Target, the molybdopterin synthase sulfur carrier subunit from Gammaproteobacteria: MIKVLFFAQLKELLQCSQIELSINAPCDVDSLKQQIVNEHPNWQAHLNQNKVLAAVNQTMVDATHLINDGDEVAFFPPVTGG

Starting antibody Fv, numbered sequentially along each chain: VH: QVQLQESGPGLVKPSETLSLTCTVSGFSVSSYSLHWVRQAPGKGLEWLGVIGSNGIAKYNTPFTSRLTISVDTSKNQFSLKLSSVTAADTAVYYCARVDEYGLGHWGQGTLVTVSS VL: EIVLTQSPDFQSVTPKEKVTITCRASQSVGIHLHWYQQKPDQSPKLLIKHATTLQSGIPSRFSGSGSGTDFTLTINSLEAEDAATYYCQQHLTGVWTFGQGTKLEIK

Computed backbone of the complex, before any changes:
Amino acid sequence: MIKVLFFAQLKELLQCSQIELSINAPCDVDSLKQQIVNEHPNWQAHLNQNKVLAAVNQTMVDATHLINDGDEVAFFPPVTGG
Amino acid sequence: QVQLQESGPGLVKPSETLSLTCTVSGFSVSSYSLHWVRQAPGKGLEWLGVIGSNGIAKYNTPFTSRLTISVDTSKNQFSLKLSSVTAADTAVYYCARVDEYGLGHWGQGTLVTVSS
Amino acid sequence: EIVLTQSPDFQSVTPKEKVTITCRASQSVGIHLHWYQQKPDQSPKLLIKHATTLQSGIPSRFSGSGSGTDFTLTINSLEAEDAATYYCQQHLTGVWTFGQGTKLEIK
Repeated sequence: MIKVLFFAQLKELLQCSQIELSINAPCDVDSLKQQIVNEHPNWQAHLNQNKVLAAVNQTMVDATHLINDGDEVAFFPPVTGG
Repeated sequence: QVQLQESGPGLVKPSETLSLTCTVSGFSVSSYSLHWVRQAPGKGLEWLGVIGSNGIAKYNTPFTSRLTISVDTSKNQFSLKLSSVTAADTAVYYCARVDEYGLGHWGQGTLVTVSS
Repeated sequence: EIVLTQSPDFQSVTPKEKVTITCRASQSVGIHLHWYQQKPDQSPKLLIKHATTLQSGIPSRFSGSGSGTDFTLTINSLEAEDAATYYCQQHLTGVWTFGQGTKLEIK
């Protein structure tokens, strides 16, 4: 069981701030996104668009980072021009 | 700049343990998922396994009983140990780091020959 | 295990022609498929990520398409430097697999 959080414009586009889901064995962030899209097909355009960023337990991670039971995964849109 | 460099013995005897180290610069081993990939002479790429920044490793199925990947954050290194090697383990061994979604940064590779 | 099967294994190609390489997955991987180029005696180089997204620094003559089980790498107007072996790769279940490779030679 893991907690997934959605921030900023992504939270608004999905109309969802968080979900909880079960994962099979260790999986990576990219595989997690696919599982979420399989369960919420209408989110595919938002989760796969604009290079959505990820953090695991408050540390920015790459898409192949392994996720364990009890982890907190956050997704947010990329930071645009500063 | 991001760099990875494999090091270790080029010759290993059958039944012994192959041990390699990847020294990285331009990033911390604690911040990225880190991979080992090998390529037997004239053959394709074979993924061996990964260690995440949280210290959790996952191995390709044929290697689960023989392979250990570990990280040493104080030296900014990660390593591979493959036990009970045979001639079939002769290959070029690469360490690699992800660039967002794929392996965008690779070491130059090191040939390890398993021979009596 | 997800098996990736590339076609062809080998192709002799002429400069400036369009080249197409295919990768078929044994089960759906969505868009989570990547392409690599490996020149002789060199490390692999990431070309395409997520089926269609060109890696920074890769020439625009390279493109990728497909989703699910069938994927294509296209080189529009081949150049001599593109002679290499090309691999597809997926990591959907956290176990990474590569296709067997497609070797391109000039001529």

All structures and binding outcomes here are predictions, with no measurements behind them.

## Round 1

Light H32->L is expected to help and becomes the baseline. Histidine hydrogen-bonds to target D30 and Q34, while leucine gives up those bonds and rests against both residues plus S31. A nonpolar fit against this helix seems to be worth more than the bonds.

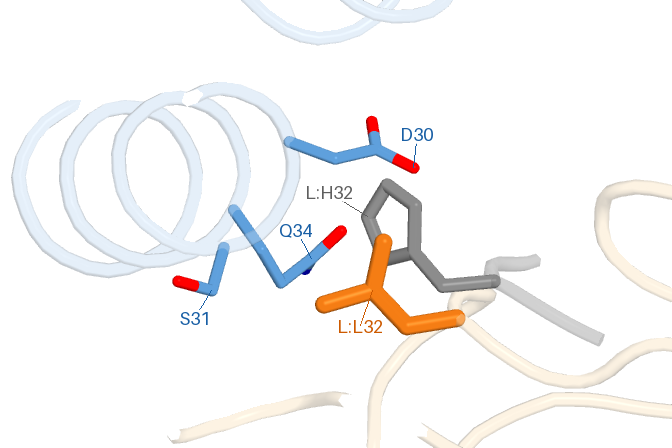
Light H32->L beside target D30, S31 and Q34, with the old side chain gray, the new one orange and target residues blue. Here and below, any dashes link polar atoms that lie close in one sampled model; a bond that most other predictions lack is treated as absent in the text.

## Round 2

Light L32->P with light G94->H ranks lower than the baseline. Proline only grazes target D30 and Q34, while the new histidine meets target P26. Losing the leucine's packing is a plausible cause, though the two mutations are not separated.

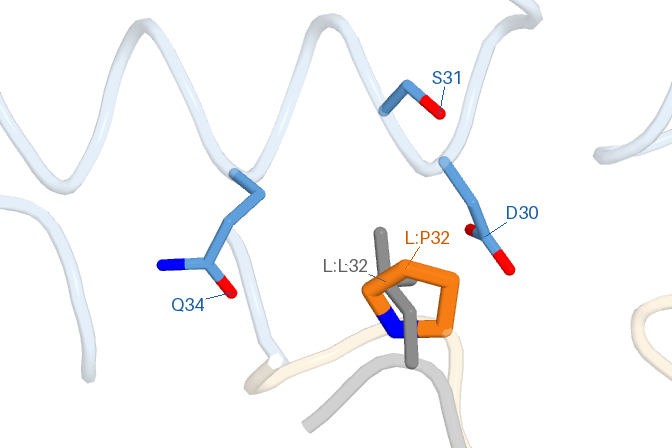
Light L32->P with target D30, S31 and Q34.

## Round 3

Heavy Y101->H, light H91->Y and light T93->Y together decrease predicted affinity. Heavy H101 hydrogen-bonds to target D30, and light Y91 and Y93 gain backbone hydrogen bonds with target S31. Light position 91 loses its bond to target D28, however, which may outweigh these additions.

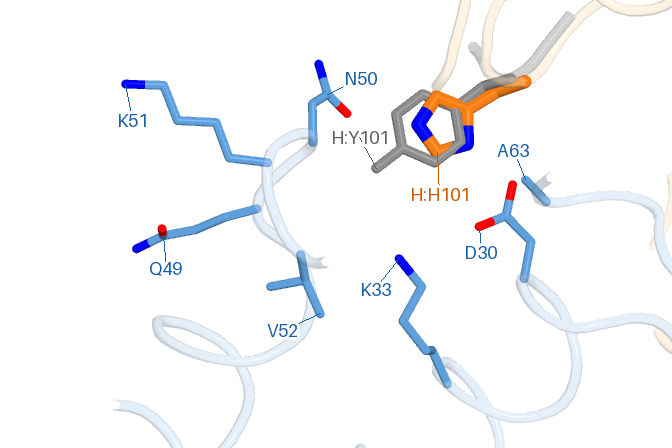
Heavy Y101->H among target residues including D30, N50 and A63.

## Round 4

Light T93->V leaves predicted affinity about the same, and threonine stays. Faint contacts with target P26 and C27 give way to a backbone hydrogen bond with target S31, which brings no evident benefit.

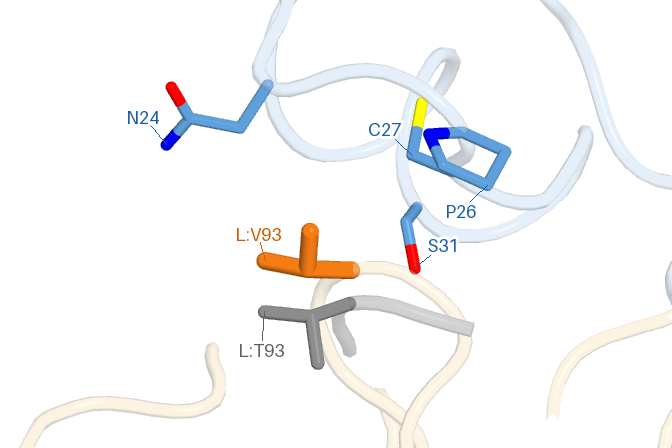
Light T93->V near target N24, P26, C27 and S31.

## Round 5

For heavy V98->T with light L32->S, the predicted effect is strongly negative. Threonine stays against target T64 and hydrogen-bonds to D62. Serine bonds to target D30 but loses the leucine's broad contact with the helix. Both mutations exchange nonpolar packing for a hydrogen bond, apparently a poor trade in at least one place.

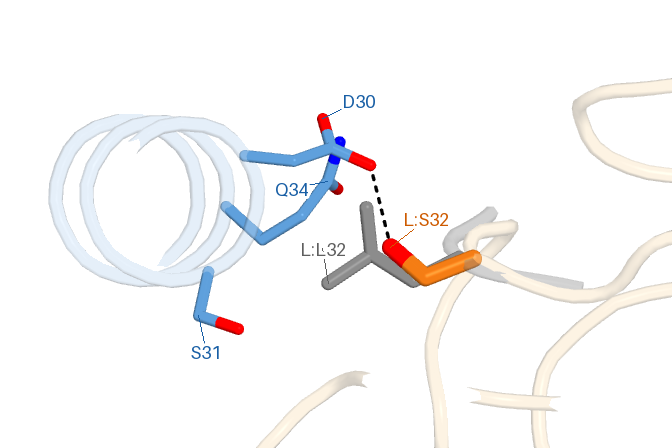
Light L32->S beside target D30, S31 and Q34.

## Round 6

Pairing heavy Y101->R with light L92->I is expected to hurt. Isoleucine adds contact with target S31 and Q34, but arginine leaves the tyrosine's place against target D30 and A63 to hydrogen-bond with N50. The lost aromatic packing may account for the drop.

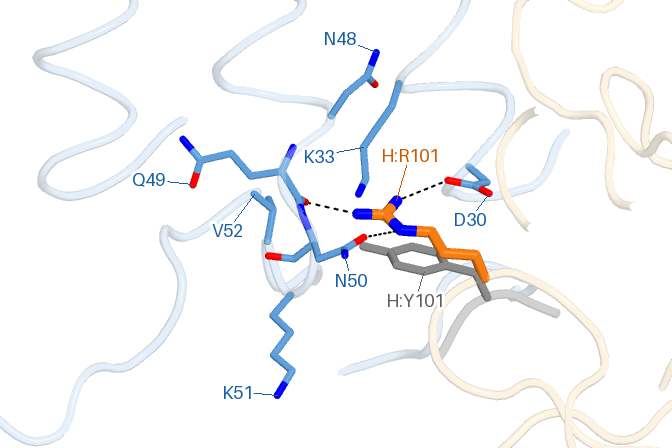
Heavy Y101->R among target residues including D30, K33 and N50.

## Round 7

The combination of heavy S33->T, heavy E100->I and light H91->R ranks lower. Arginine forms salt bridges with target D28 and D30, while heavy position 100 remains marginal. The pose shifts, heavy position 33 loses its backbone bond with target D62, and heavy H35 loses target T64. Matching charges is not enough to carry this set.

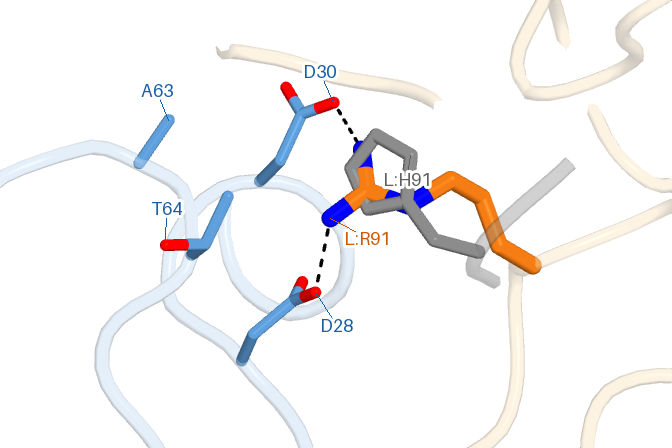
Light H91->R with target D28, D30, A63 and T64.

## Round 8

Light G94->L is expected to reduce affinity. Glycine only skims target C27, D28 and L66, whereas leucine presses against P26 and L66. The added contact does not explain the result. The loop may need glycine's small size or flexibility, which would also fit round 2.

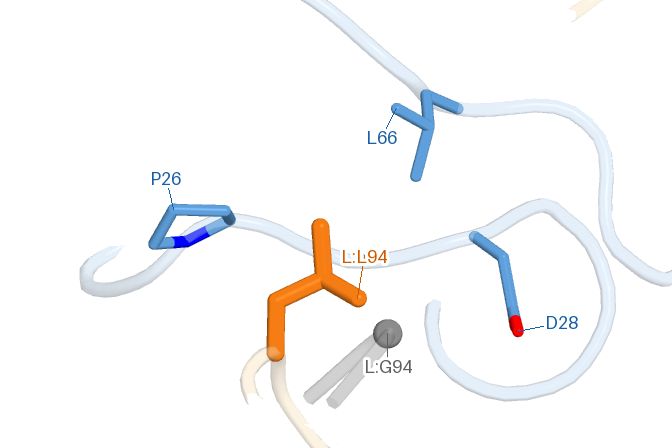
Light G94->L near target P26, D28 and L66.

## Round 9

With light T53->N, the ranking is essentially unchanged and the baseline stands. Threonine has no lasting target contact and asparagine just reaches target N50, suggesting a peripheral position.

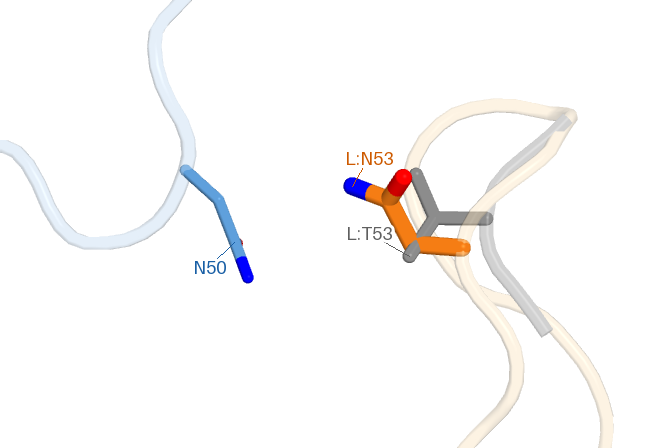
Light T53->N beside target N50.

## Round 10

Heavy S33->N and heavy K58->R increase predicted affinity, and both join the baseline. Asparagine hydrogen-bonds to the backbone of target T64, replacing a backbone bond with D62. Where lysine lies against target P26 and L66, arginine runs along N24, A25 and P26 and bonds to the backbones of N24 and P26. Its several hydrogen-bond donors probably suit this loop's carbonyls. The pose also shifts, and neither mutation can take sole credit.

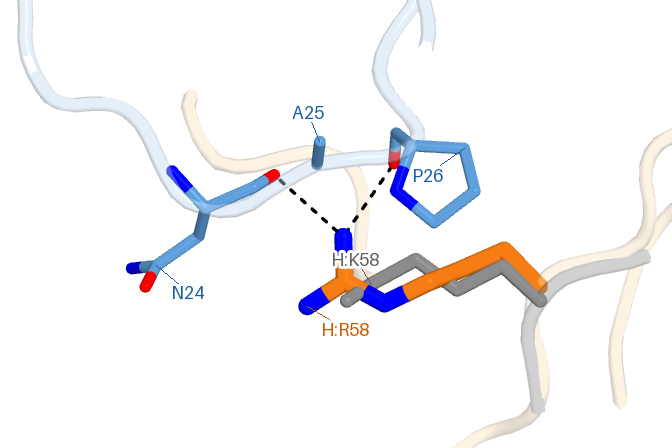
Heavy K58->R at target N24, A25 and P26, with the old binder laid onto the new pose.

## Round 11

Heavy R58->E plus light S28->T ranks far lower. Glutamate keeps contact with target P26 but loses arginine's bonds to the loop backbone, and heavy I56 loses target P26 and L66. Light position 28 only brushes target N38 either way, so the likelier cause is glutamate, which cannot donate those bonds.

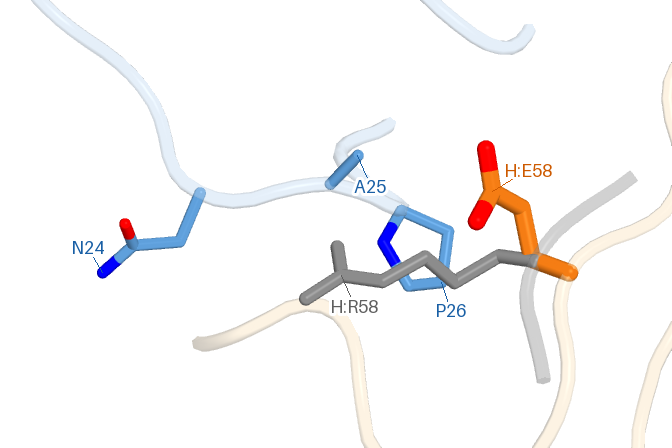
Heavy R58->E beside target N24, A25 and P26.

## Round 12

The predicted effect of heavy A57->T is neutral, so the baseline keeps alanine. Either residue makes only glancing contact with target P26, and the packing changes elsewhere have no apparent net effect.

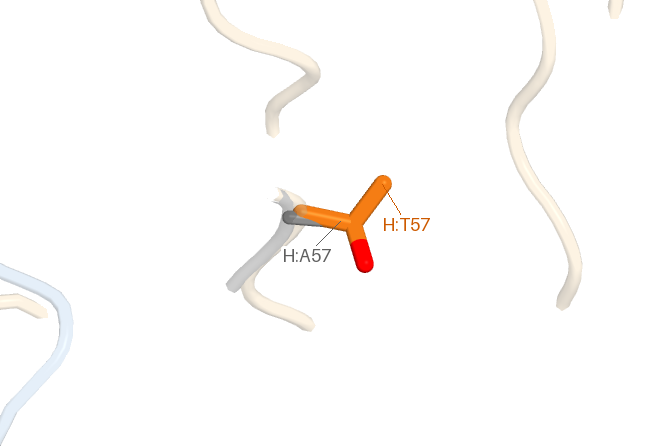
Heavy A57->T, with no target residue close enough to draw.

## Round 13

Light L32->D is expected to reduce affinity sharply. The variant cannot be placed reliably on the target, so its contacts are unknown. Aspartate would presumably remove the leucine's packing and put a negative charge beside target D30.

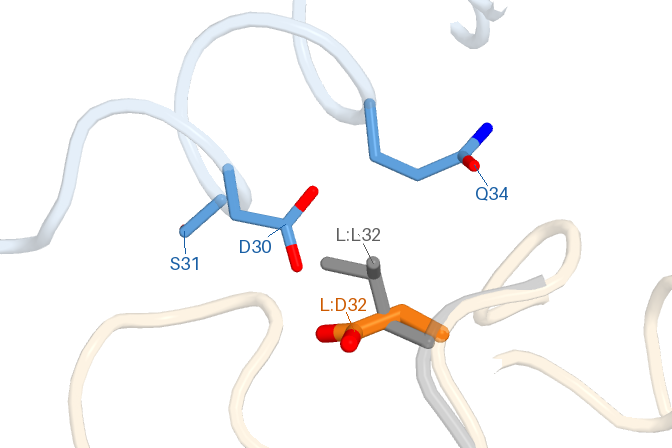
Light L32->D near target D30, S31 and Q34, with the variant laid onto the earlier design's pose.

## Round 14

Together, heavy A57->T, light V29->A and light G30->P are expected to enhance affinity, and all three carry forward. Glycine hardly reaches target Q34, but proline sits against Q34, V37 and N38. Light S28 gains hydrogen bonds to target N38, and light I31 gains contact with target N48. Since heavy A57->T is neutral alone and light A29 has no stable target contact, proline is the likeliest contributor, though alanine may help shape the loop.

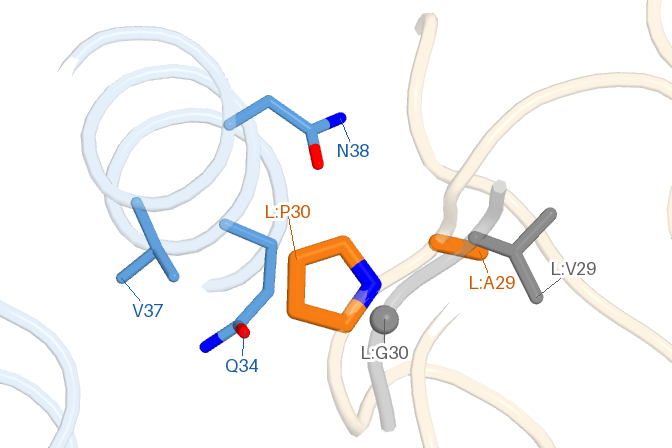
Light G30->P and V29->A with target Q34, V37 and N38.

## Round 15

With heavy R58->I, heavy Y101->L and light S28->T, predicted affinity decreases. Leucine preserves the tyrosine's contacts with target D30 and A63. Isoleucine touches target P26 and L66 but loses the bond to the P26 backbone, and threonine loses serine's bonds to target N38. Either polar loss could contribute.

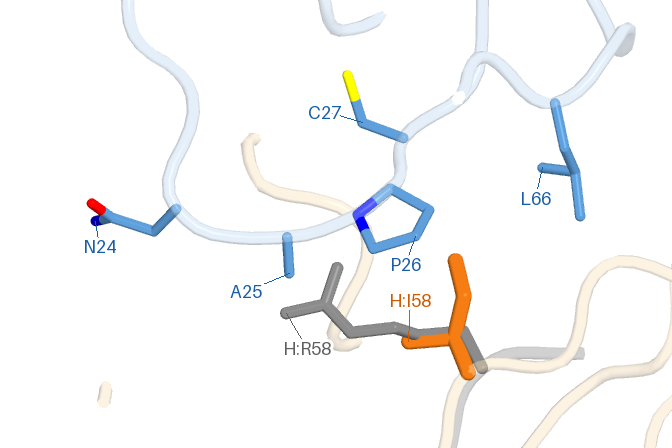
Heavy R58->I near target N24, A25, P26, C27 and L66.

## Round 16

Heavy I56->E with light L92->H is expected to hurt badly. Glutamate hydrogen-bonds to target N68 but gives up isoleucine's packing against P26, L66 and N68. Histidine meets target S31 in place of Q34 and Q35. The pose shifts, and heavy R58 loses its bond to target P26. One or both sites probably need a nonpolar side chain.

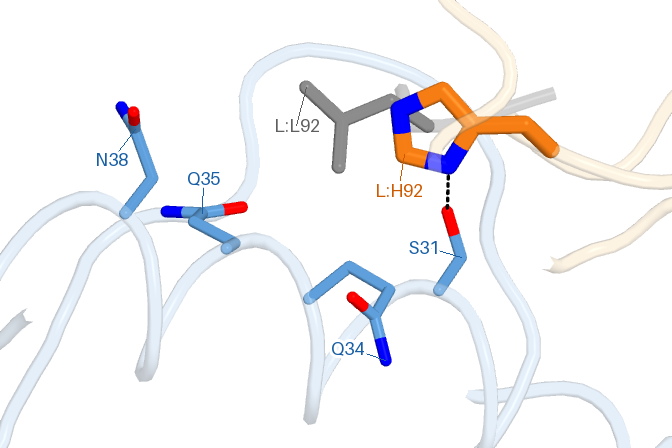
Light L92->H with target S31, Q34, Q35 and N38.

## Round 17

Light I31->Q and light H91->N have a strongly negative predicted effect. Glutamine retains only slight contact with target Q34 and N48, and the shorter asparagine loses histidine's hydrogen bonds to target D28 and S31. Both losses may matter, but their shares are unresolved.

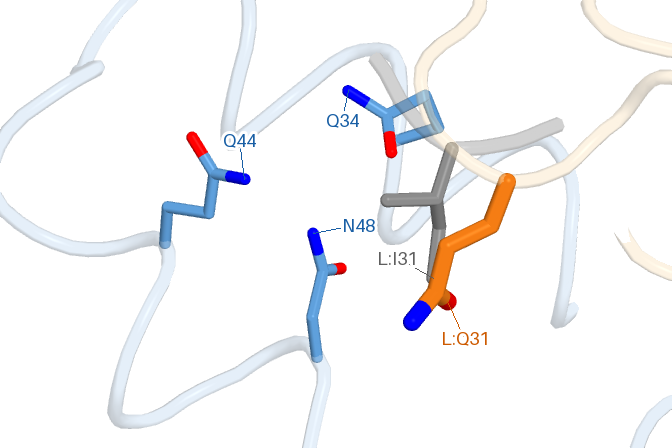
Light I31->Q near target Q34, Q44 and N48.

## The final design

The round 14 baseline is the best overall and ranks far higher than the start. It carries heavy S33->N, A57->T and K58->R, and light V29->A, G30->P and H32->L.

Final sequence: VH: QVQLQESGPGLVKPSETLSLTCTVSGFSVSSYNLHWVRQAPGKGLEWLGVIGSNGITRYNTPFTSRLTISVDTSKNQFSLKLSSVTAADTAVYYCARVDEYGLGHWGQGTLVTVSS VL: EIVLTQSPDFQSVTPKEKVTITCRASQSAPILLHWYQQKPDQSPKLLIKHATTLQSGIPSRFSGSGSGTDFTLTINSLEAEDAATYYCQQHLTGVWTFGQGTKLEIK

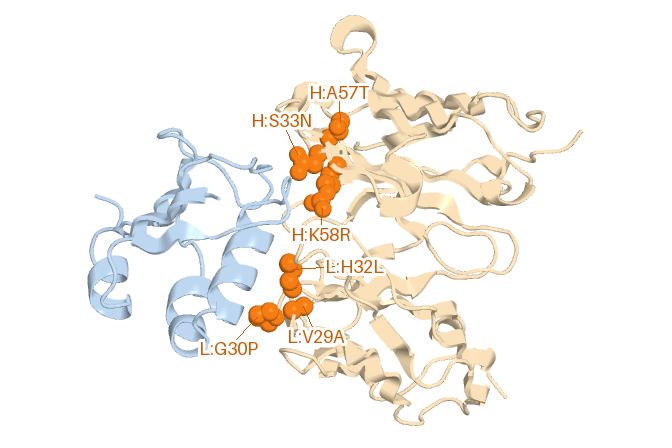
The final complex, with the target pale blue, the binder pale orange and side chains that differ from the start as orange spheres.

## What the predictions favor

Along the target helix from D30 to N38, the predictions favor nonpolar side chains at light P30, L32 and L92, with light I31 reaching target N48. Light L32 has the firmest support, because single mutations isolate it. Hydrogen bonds flank this packing, from light H91 to target D28 and S31, light H50 to target D30, and light S28 to target N38.

On the target's loops, the favored arrangement has hydrogen-bond donors facing backbone: heavy R58 at target P26, heavy N33 at target T64 and the unvaried heavy N54 at target L66. Nonpolar surface comes from heavy I56 against target P26 and L66, heavy V98 against target T64, and heavy Y101 against target A63.

The clearest things to avoid are aspartate at light 32 and a bulky replacement for light G94. Combined mutations also argue, less directly, against acidic residues at heavy 56 or 58, polar residues at light 31 or 92, and replacing light H91 or heavy Y101.